# Design review: a minibinder against an anti-sigma factor antagonist

The target is the anti-sigma factor antagonist from Amycolatopsis acidicola.

Target sequence: MSEFDEVRSLPVRATDLLRVRREDSASVVVLHFTGDIDLSTAGFLAEQLRLAEESAAPPASLVADLEGVGFLGSAGLMVLARQQEQCERRGIPFLIVGSSRAVVRSIEMAGLETVLRVVPTIQEALAV

Starting binder sequence: MEKFSESEEKRYFLFIAKNWFKNYKKASKNNEEIPDELIEEMARFLGLSKEEVEKLFKYLESL

Predicted starting complex, target first:
């Protein structure tokens, strides 16, 4: 157990101010992000969301869990907004979990609280 | 995969910047100058230099 856990928790790489842990079920794909989402990491965010969307068989939903995110910049917000539009076009529910000041403030200050579906807990995201 | 056009990305960026700027002005309670600390926060948020943020705000005020 521990040896295989060590392999799964390999040290972060050069783009690794942002990490992800993926959890799949029959009805939802959850991506747990930890770190900062800025210009240097927005591409990683976008790539992980794209891969999860591609593997989400309808009627599955996609959840971006940002509880571990300490900074959410404009580049990340643009990625999230684009992902929301893409998921809407494909009929895939897309939800963001965030209750930290860093995440909630960035979304509210940007005026995106009516565009993004933000819920404060993973339990609420899974109930949708 | 779909991608945003360059004009759509610019429109999103300006929308985000306008809302942040508006909210900073409200928090300043009509203070004439935005504190340097908030300009630095905005610069980090937008991925711009402080000089670029100051120019952007002057542009937005002229609209």

All structures and binding outcomes here are computational predictions, not experimental measurements.

## Aromatic side chains along the interface

The first trial makes W20E in the starting design, which serves as the initial baseline. This form of the binder is predicted to grip the target far less tightly. Trp20, in the binder's first helix, lies against target Met109 and Ala110, and its backbone hydrogen-bonds to that of Met109. With glutamate, no reliable bound arrangement emerges, probably because a charge is costly to bury against these nonpolar residues.

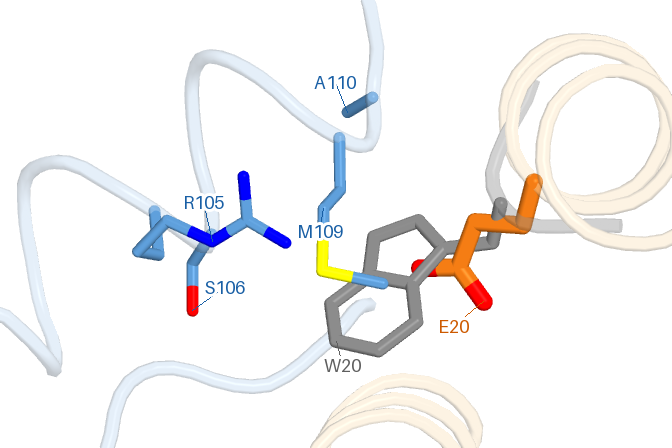
W20E beside target Met109 and Ala110, with the old side chain in gray, the new one in orange and target residues in blue. Throughout, dashed lines are the polar contacts of just the one model drawn; the description keeps to bonds found in a majority of the models.

Against the target, F4Y, W20A and F45Q together make for a much worse predicted binder. In the baseline, loop residue Phe4 rests on target Arg82 and Glu85, and Trp20 covers target Met109. Phe45, in the second helix, sits on target Gly73, Ser74 and Leu77. The variant cannot be placed with confidence. Losing the rings at 20 and 45 is a plausible cause, though no change is isolated.

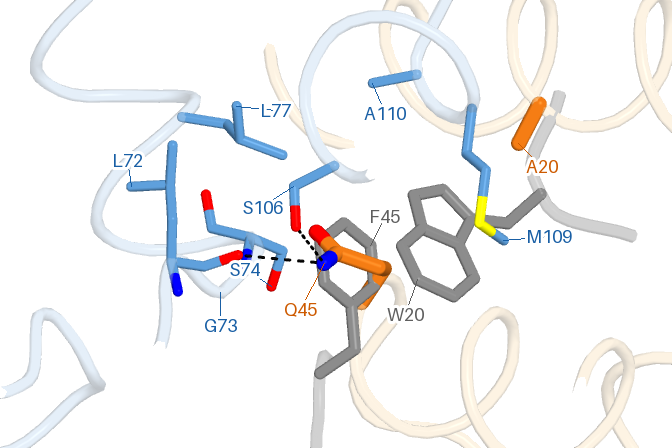
F45Q and W20A, with target Gly73, Ser74, Leu77, Met109 and Ala110.

Consider Y12K, in the first helix. It leaves predicted binding about the same and is not kept. Binder Tyr12 lies against target Met78 and Ala81, whereas lysine gives up that packing and forms a salt bridge with target Glu85. The new charge pair may roughly repay the lost nonpolar contact.

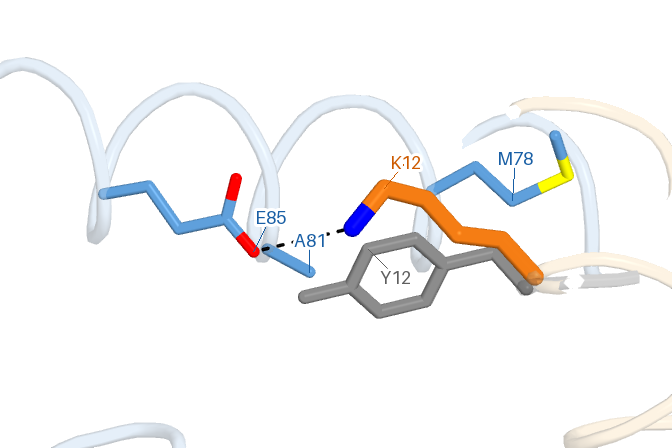
Y12K, with target Met78, Ala81 and Glu85.

The F15I form is predicted to hold the target less tightly. Binder Phe15 reaches from the first helix to the target loop at Gly111 and Leu112, while isoleucine finds no lasting contact. Packing also disappears between binder Glu9 and target Met78, binder Ile16 and target Leu112, and binder Asn19 and target Gly111. The ring's reach seems to help seat the helix in a way that a shorter, branched side chain cannot.

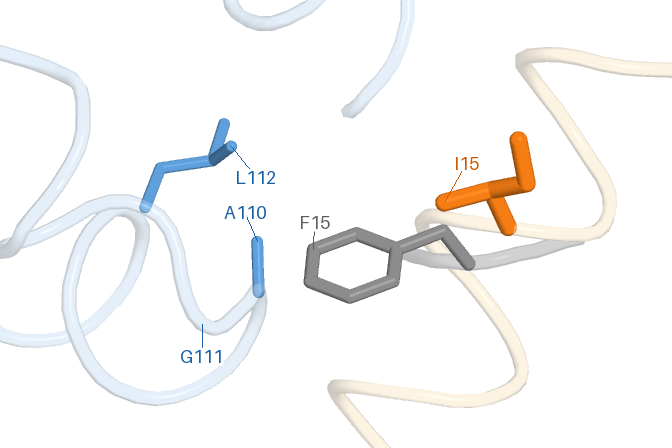
F15I, with target Ala110, Gly111 and Leu112.

## Contacts from the first and second helices

Combining F15G, Y24V and R44K makes for a far worse binder in the prediction, with no dependable placement on the target. Glycine removes the ring that meets target Gly111 and Leu112, and valine shortens a first-helix side chain that rests on target Met109. In the second helix, Arg44 pairs with target Asp36 and leans on target Phe71; lysine retains its charge but not its flat guanidinium group. Any of these could contribute.

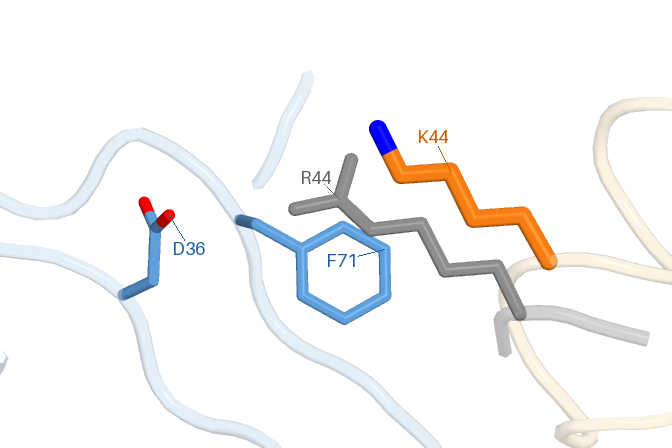
R44K, with target Asp36 and Phe71.

Next come E9D, N23Q and L46Y. Together they hurt predicted binding severely and leave the complex uncertain. Binder Glu9 packs against target Met78 and forms a salt bridge with target Arg82, while binder Asn23 hydrogen-bonds to the backbone of target Met109. The changes at these first-helix positions preserve chemistry but alter reach. Tyrosine adds bulk in the second helix, where Leu46 only grazes target Ser74. The trial cannot separate these effects.

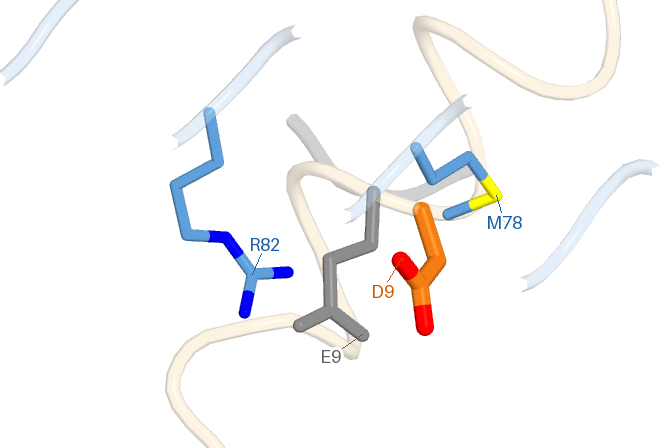
E9D, overlaid on the earlier design's pose, with target Met78 and Arg82.

The F15Y form is predicted to grip the target about as tightly as the baseline, so phenylalanine stays. Binder Tyr15 keeps a ring against target Leu112 and exchanges packing on target Gly111 for a hydrogen bond to its backbone. Set beside the isoleucine result, this suggests that the ring matters more than the presence of a hydroxyl.

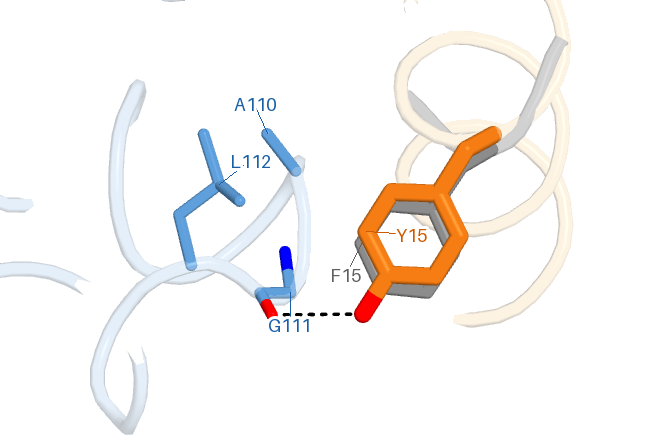
F15Y, with target Ala110, Gly111 and Leu112.

Together, F15R, R44K and L46H make for a much poorer modelled binder, without a trustworthy bound structure. Arginine puts a flexible, charged group where binder Phe15 meets target Gly111 and Leu112, which probably suits that patch badly. However, the second helix also changes beside target Asp36, Phe71 and Ser74, so the loss cannot be assigned to position 15.

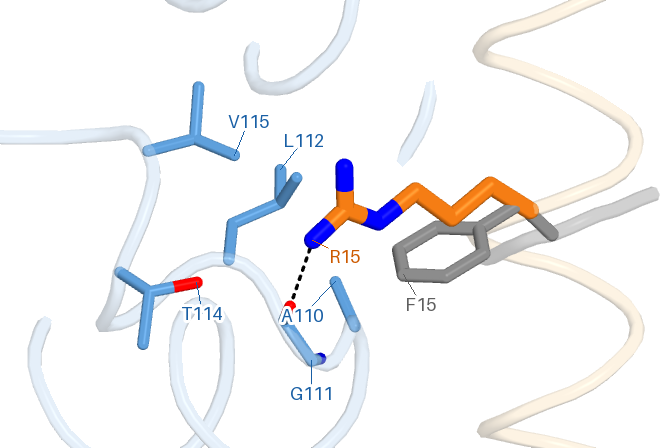
F15R, with target Gly111, Leu112, Thr114 and Val115.

## The Met109 patch and the binder's N-terminal loop

Take W20G. It hurts predicted binding, though less than glutamate does at this position. Binder Gly20 keeps the backbone hydrogen bond to target Met109 but loses tryptophan's packing on Met109 and Ala110, and binder Asn23 stops packing on Met109 too. New contacts from binder Ile16 to target Ser74 and binder Phe45 to target Ser106 apparently fail to compensate. An empty space here seems less damaging than a negative charge.

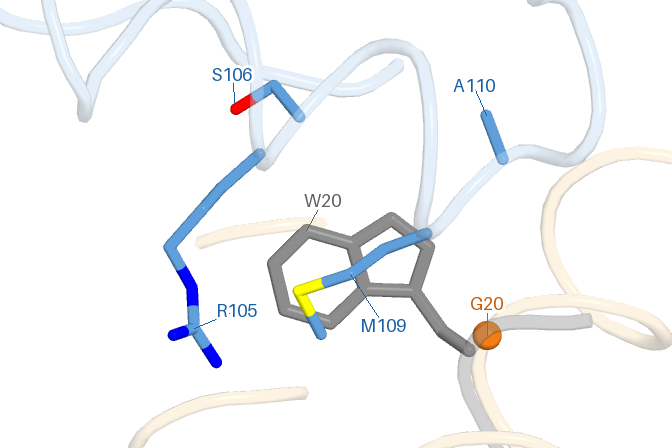
W20G, with target Arg105, Ser106, Met109 and Ala110.

The form carrying F4Q, F13T and N23E is expected to grip far less tightly, and its position on the target is unresolved. Polar side chains replace binder Phe4, which lies on target Arg82 and Glu85, and first-helix Phe13, which lies on target Met78. Unlike asparagine, a charged glutamate side chain also cannot donate a hydrogen bond to the backbone of target Met109. Each is a possible cost.

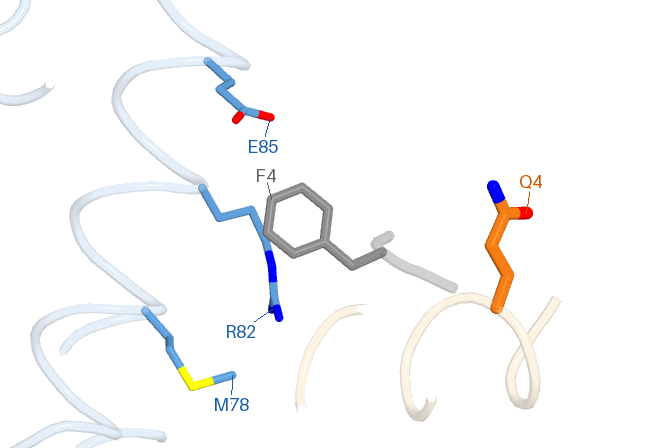
F4Q, overlaid on the earlier design's pose, with target Met78, Arg82 and Glu85.

Against the target, W20Y makes for a better predicted binder, which becomes the baseline. Binder Tyr20 retains the backbone hydrogen bond and packing with target Met109, but no longer covers target Ala110. Binder Asn19 loses its hydrogen bond to that alanine's backbone, and binder Glu41 loses its salt bridge with target Arg105. These losses do not explain the gain. The smaller ring may fit more comfortably while still supplying the packing that glycine lacks.

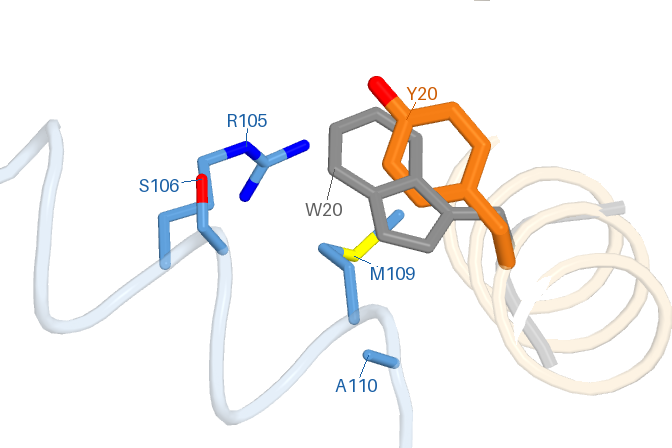
W20Y, with target Arg105, Ser106, Met109 and Ala110.

Now consider M1S, made with Tyr20 in place. It sharply weakens predicted binding, and no convincing complex forms. Binder Met1, at the tip of the N-terminal loop, touches target Gln86 in the starting design but has no stable partner in this baseline. The contacts therefore offer no explanation for so large a loss.

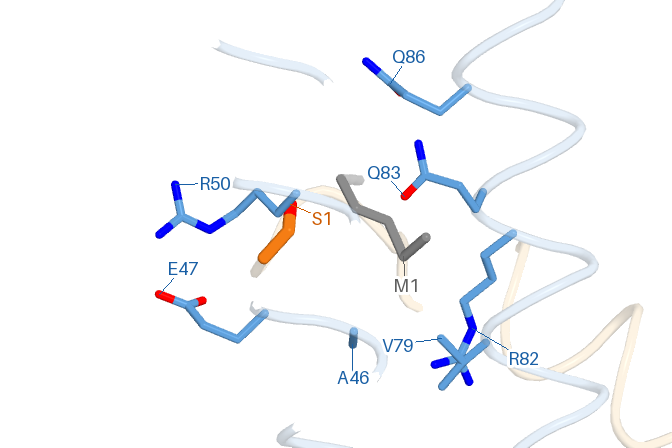
M1S, overlaid on the earlier design's pose, with target residues including Arg82, Gln83 and Gln86.

## Around the target's Gly111 loop

The N23R form is predicted to hold the target about as tightly and is not carried forward. In this baseline, binder Asn23 hydrogen-bonds to the backbones of target Glu108 and Met109 and rests against Met109. Arginine loses the Met109 hydrogen bond but adds packing on Glu108 and a salt bridge with target Glu113. The cost of ordering and desolvating a long, charged side chain may help cancel those gains.

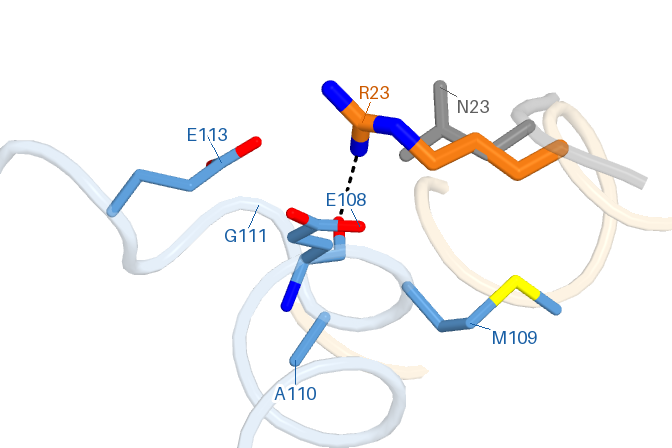
N23R, with target Glu108, Met109 and Glu113.

Combining F15Y, A27E and F57I makes for a better computed binder, and all three enter the baseline. Binder Phe15 only brushes the target before this trial, whereas Tyr15 hydrogen-bonds to the backbone of target Gly111 and lies against target Leu112. Further along the first helix, Glu27 forms a salt bridge with target Arg105, where alanine has no lasting contact. Binder Asn19 also regains its hydrogen bond to the backbone of target Ala110.

Position 57, in the binder's third helix, has no stable target contact before or after. The new polar interactions are a reasonable explanation, but F15Y alone is neutral in the starting design and the other changes are not tested separately, so the credit belongs to the set.

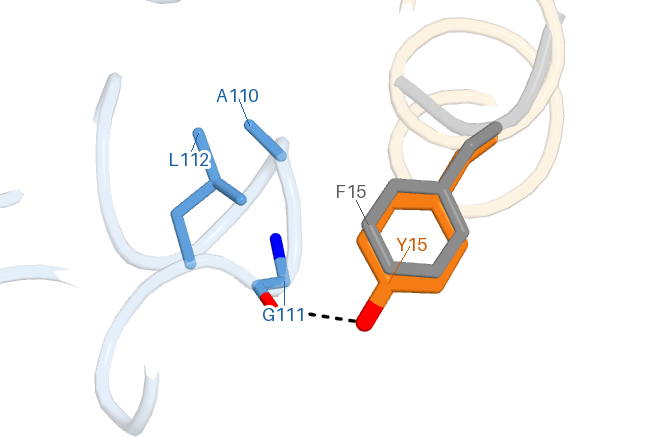
F15Y, with target Ala110, Gly111 and Leu112.

## The Met78 helix and neighbouring surfaces

Turn to M1Y, E2D and E9D. Together they greatly reduce predicted binding. In the binder's loop, position 1 loses the packing that methionine now makes on target Arg90, and position 2 loses a faint contact with target Arg89. Binder Asp9 preserves both the packing on target Met78 and the salt bridge with target Arg82. The visible losses are thus at the N-terminus, although they seem small for the size of the effect.

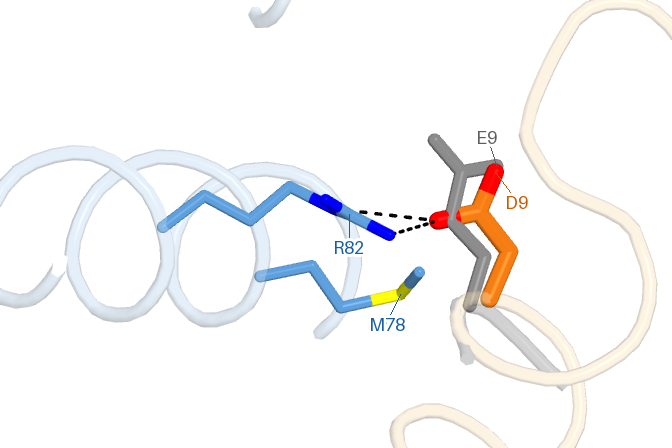
E9D, with target Met78 and Arg82.

The I16S form grips the target less tightly in the prediction. Ile16, in the binder's first helix, fits against target Ala110 and Leu112, while serine only skims target Ser74, Met109 and Ala110. Binder Tyr15 also loses its packing on target Leu112. Binder Phe4 and Tyr12 gain contacts around target Met78, but these apparently cannot replace a hydrophobic side chain filling this nonpolar site.

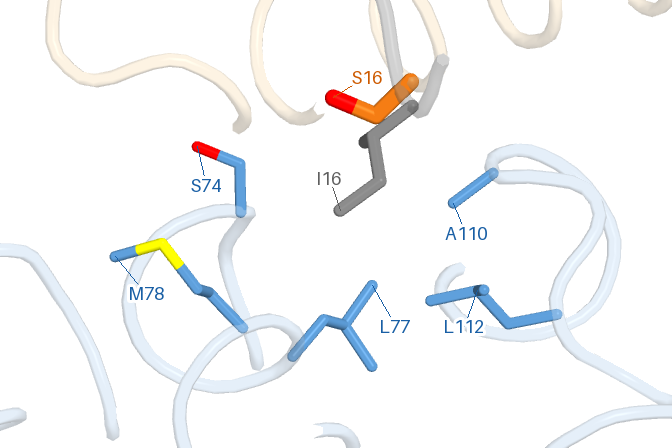
I16S, with target Ser74, Leu77, Met78, Ala110 and Leu112.

Against the target, R44Q makes for an essentially unchanged predicted binder, so arginine stays. In this baseline, binder Arg44 leans on target Phe71 without its original salt bridge to target Asp36. Glutamine maintains that packing, and binder Tyr12 gains contact with target Leu112. A positive charge at position 44 appears dispensable in this setting.

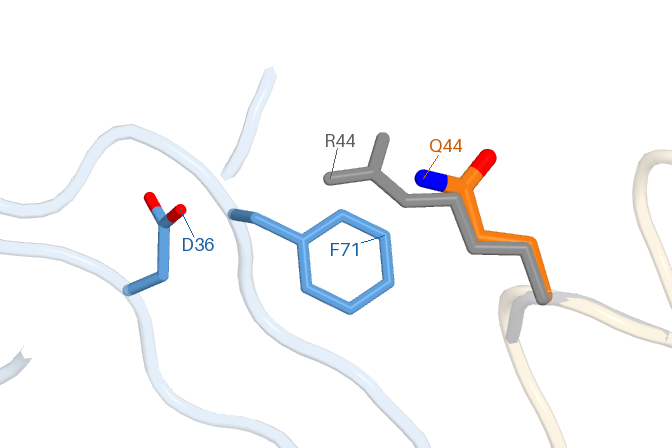
R44Q, with target Asp36 and Phe71.

Consider E2D on its own. It makes no clear difference to predicted binding and is not kept. Binder Glu2 grazes target Arg89, and aspartate makes similarly faint contact with target Gln86 and Arg89. Binder Tyr12 again picks up target Leu112. This points to M1Y, E9D or an interaction among the changes as the source of the earlier combined loss.

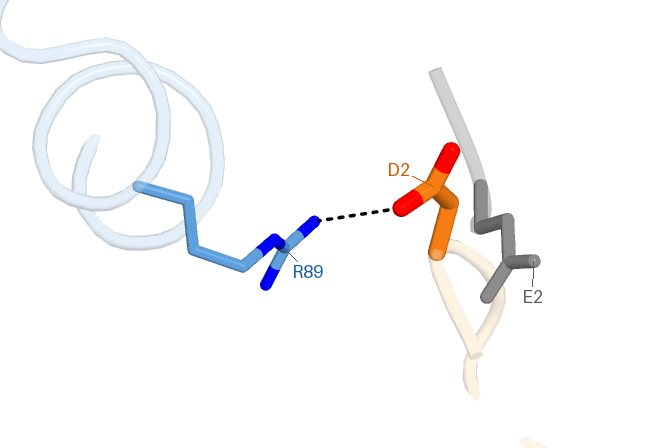
E2D, with target Arg89.

The Y12L form is predicted to grip the target more tightly and becomes the baseline. Before the change, binder Tyr12 rests on target Ala81 and hydrogen-bonds to target Glu85. Leucine gives up both and settles against target Met78, while binder Asn19 loses its hydrogen bond to the backbone of target Ala110. Since lysine's salt bridge to Glu85 brings no gain in the starting design, a compact nonpolar fit on Met78 may be worth more than a polar link to Glu85.

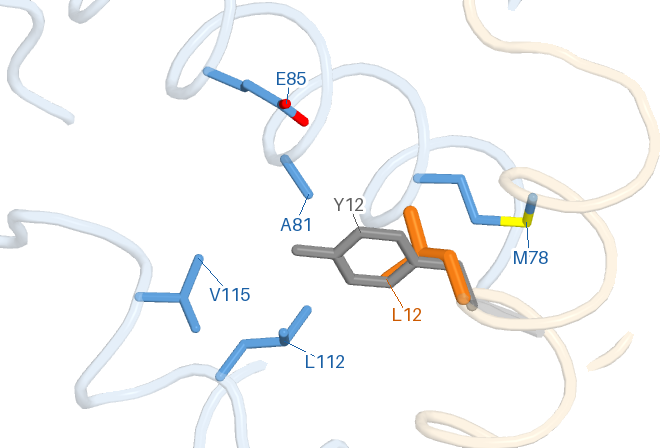
Y12L, with target Met78, Ala81, Glu85 and Leu112.

## The whole interface

The best design carries Y12L, F15Y, W20Y, A27E and F57I. It is predicted to bind far better than the starting design, and its interface is modelled with confidence.

Final binder sequence: MEKFSESEEKRLFLYIAKNYFKNYKKESKNNEEIPDELIEEMARFLGLSKEEVEKLIKYLESL

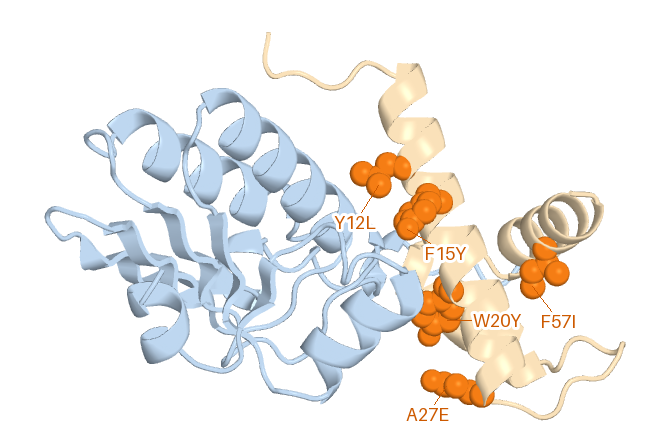
The whole final complex, with the target in pale blue, the binder in pale orange and the side chains that differ from the start as orange spheres.

The predictions favor a binder whose first helix lays a largely nonpolar face across target Met78 and the stretch from Met109 to Leu112. Binder position 12 does best with leucine, which joins Phe13 on target Met78. Position 15 favors an aromatic ring against target Gly111 and Leu112, and position 16 favors a hydrophobic side chain against target Ala110 and Leu112. At position 20, an aromatic ring on target Met109 is preferred, with tyrosine ahead of tryptophan.

Around this core, binder Glu9 and Glu27 pair with target Arg82 and Arg105, respectively, and binder Asn23 hydrogen-bonds to the target backbone. Binder Phe4 covers target Arg82 and Glu85, binder Tyr24 meets target Met109, and binder Phe45 sits around target Ser74 and Leu77. These rings and glutamates are sensible to retain, although none is tested alone. There is room for arginine at binder position 23, glutamine at 44 and aspartate at 2, each without predicted gain.

The predictions argue against glutamate or glycine at binder position 20, loss of the ring at 15, and a small polar residue at 16. They also call for caution in replacing binder Met1, whose sensitivity remains unexplained. Overall, they favor well-fitted nonpolar packing, and an added salt bridge or hydrogen bond does not by itself ensure better predicted binding.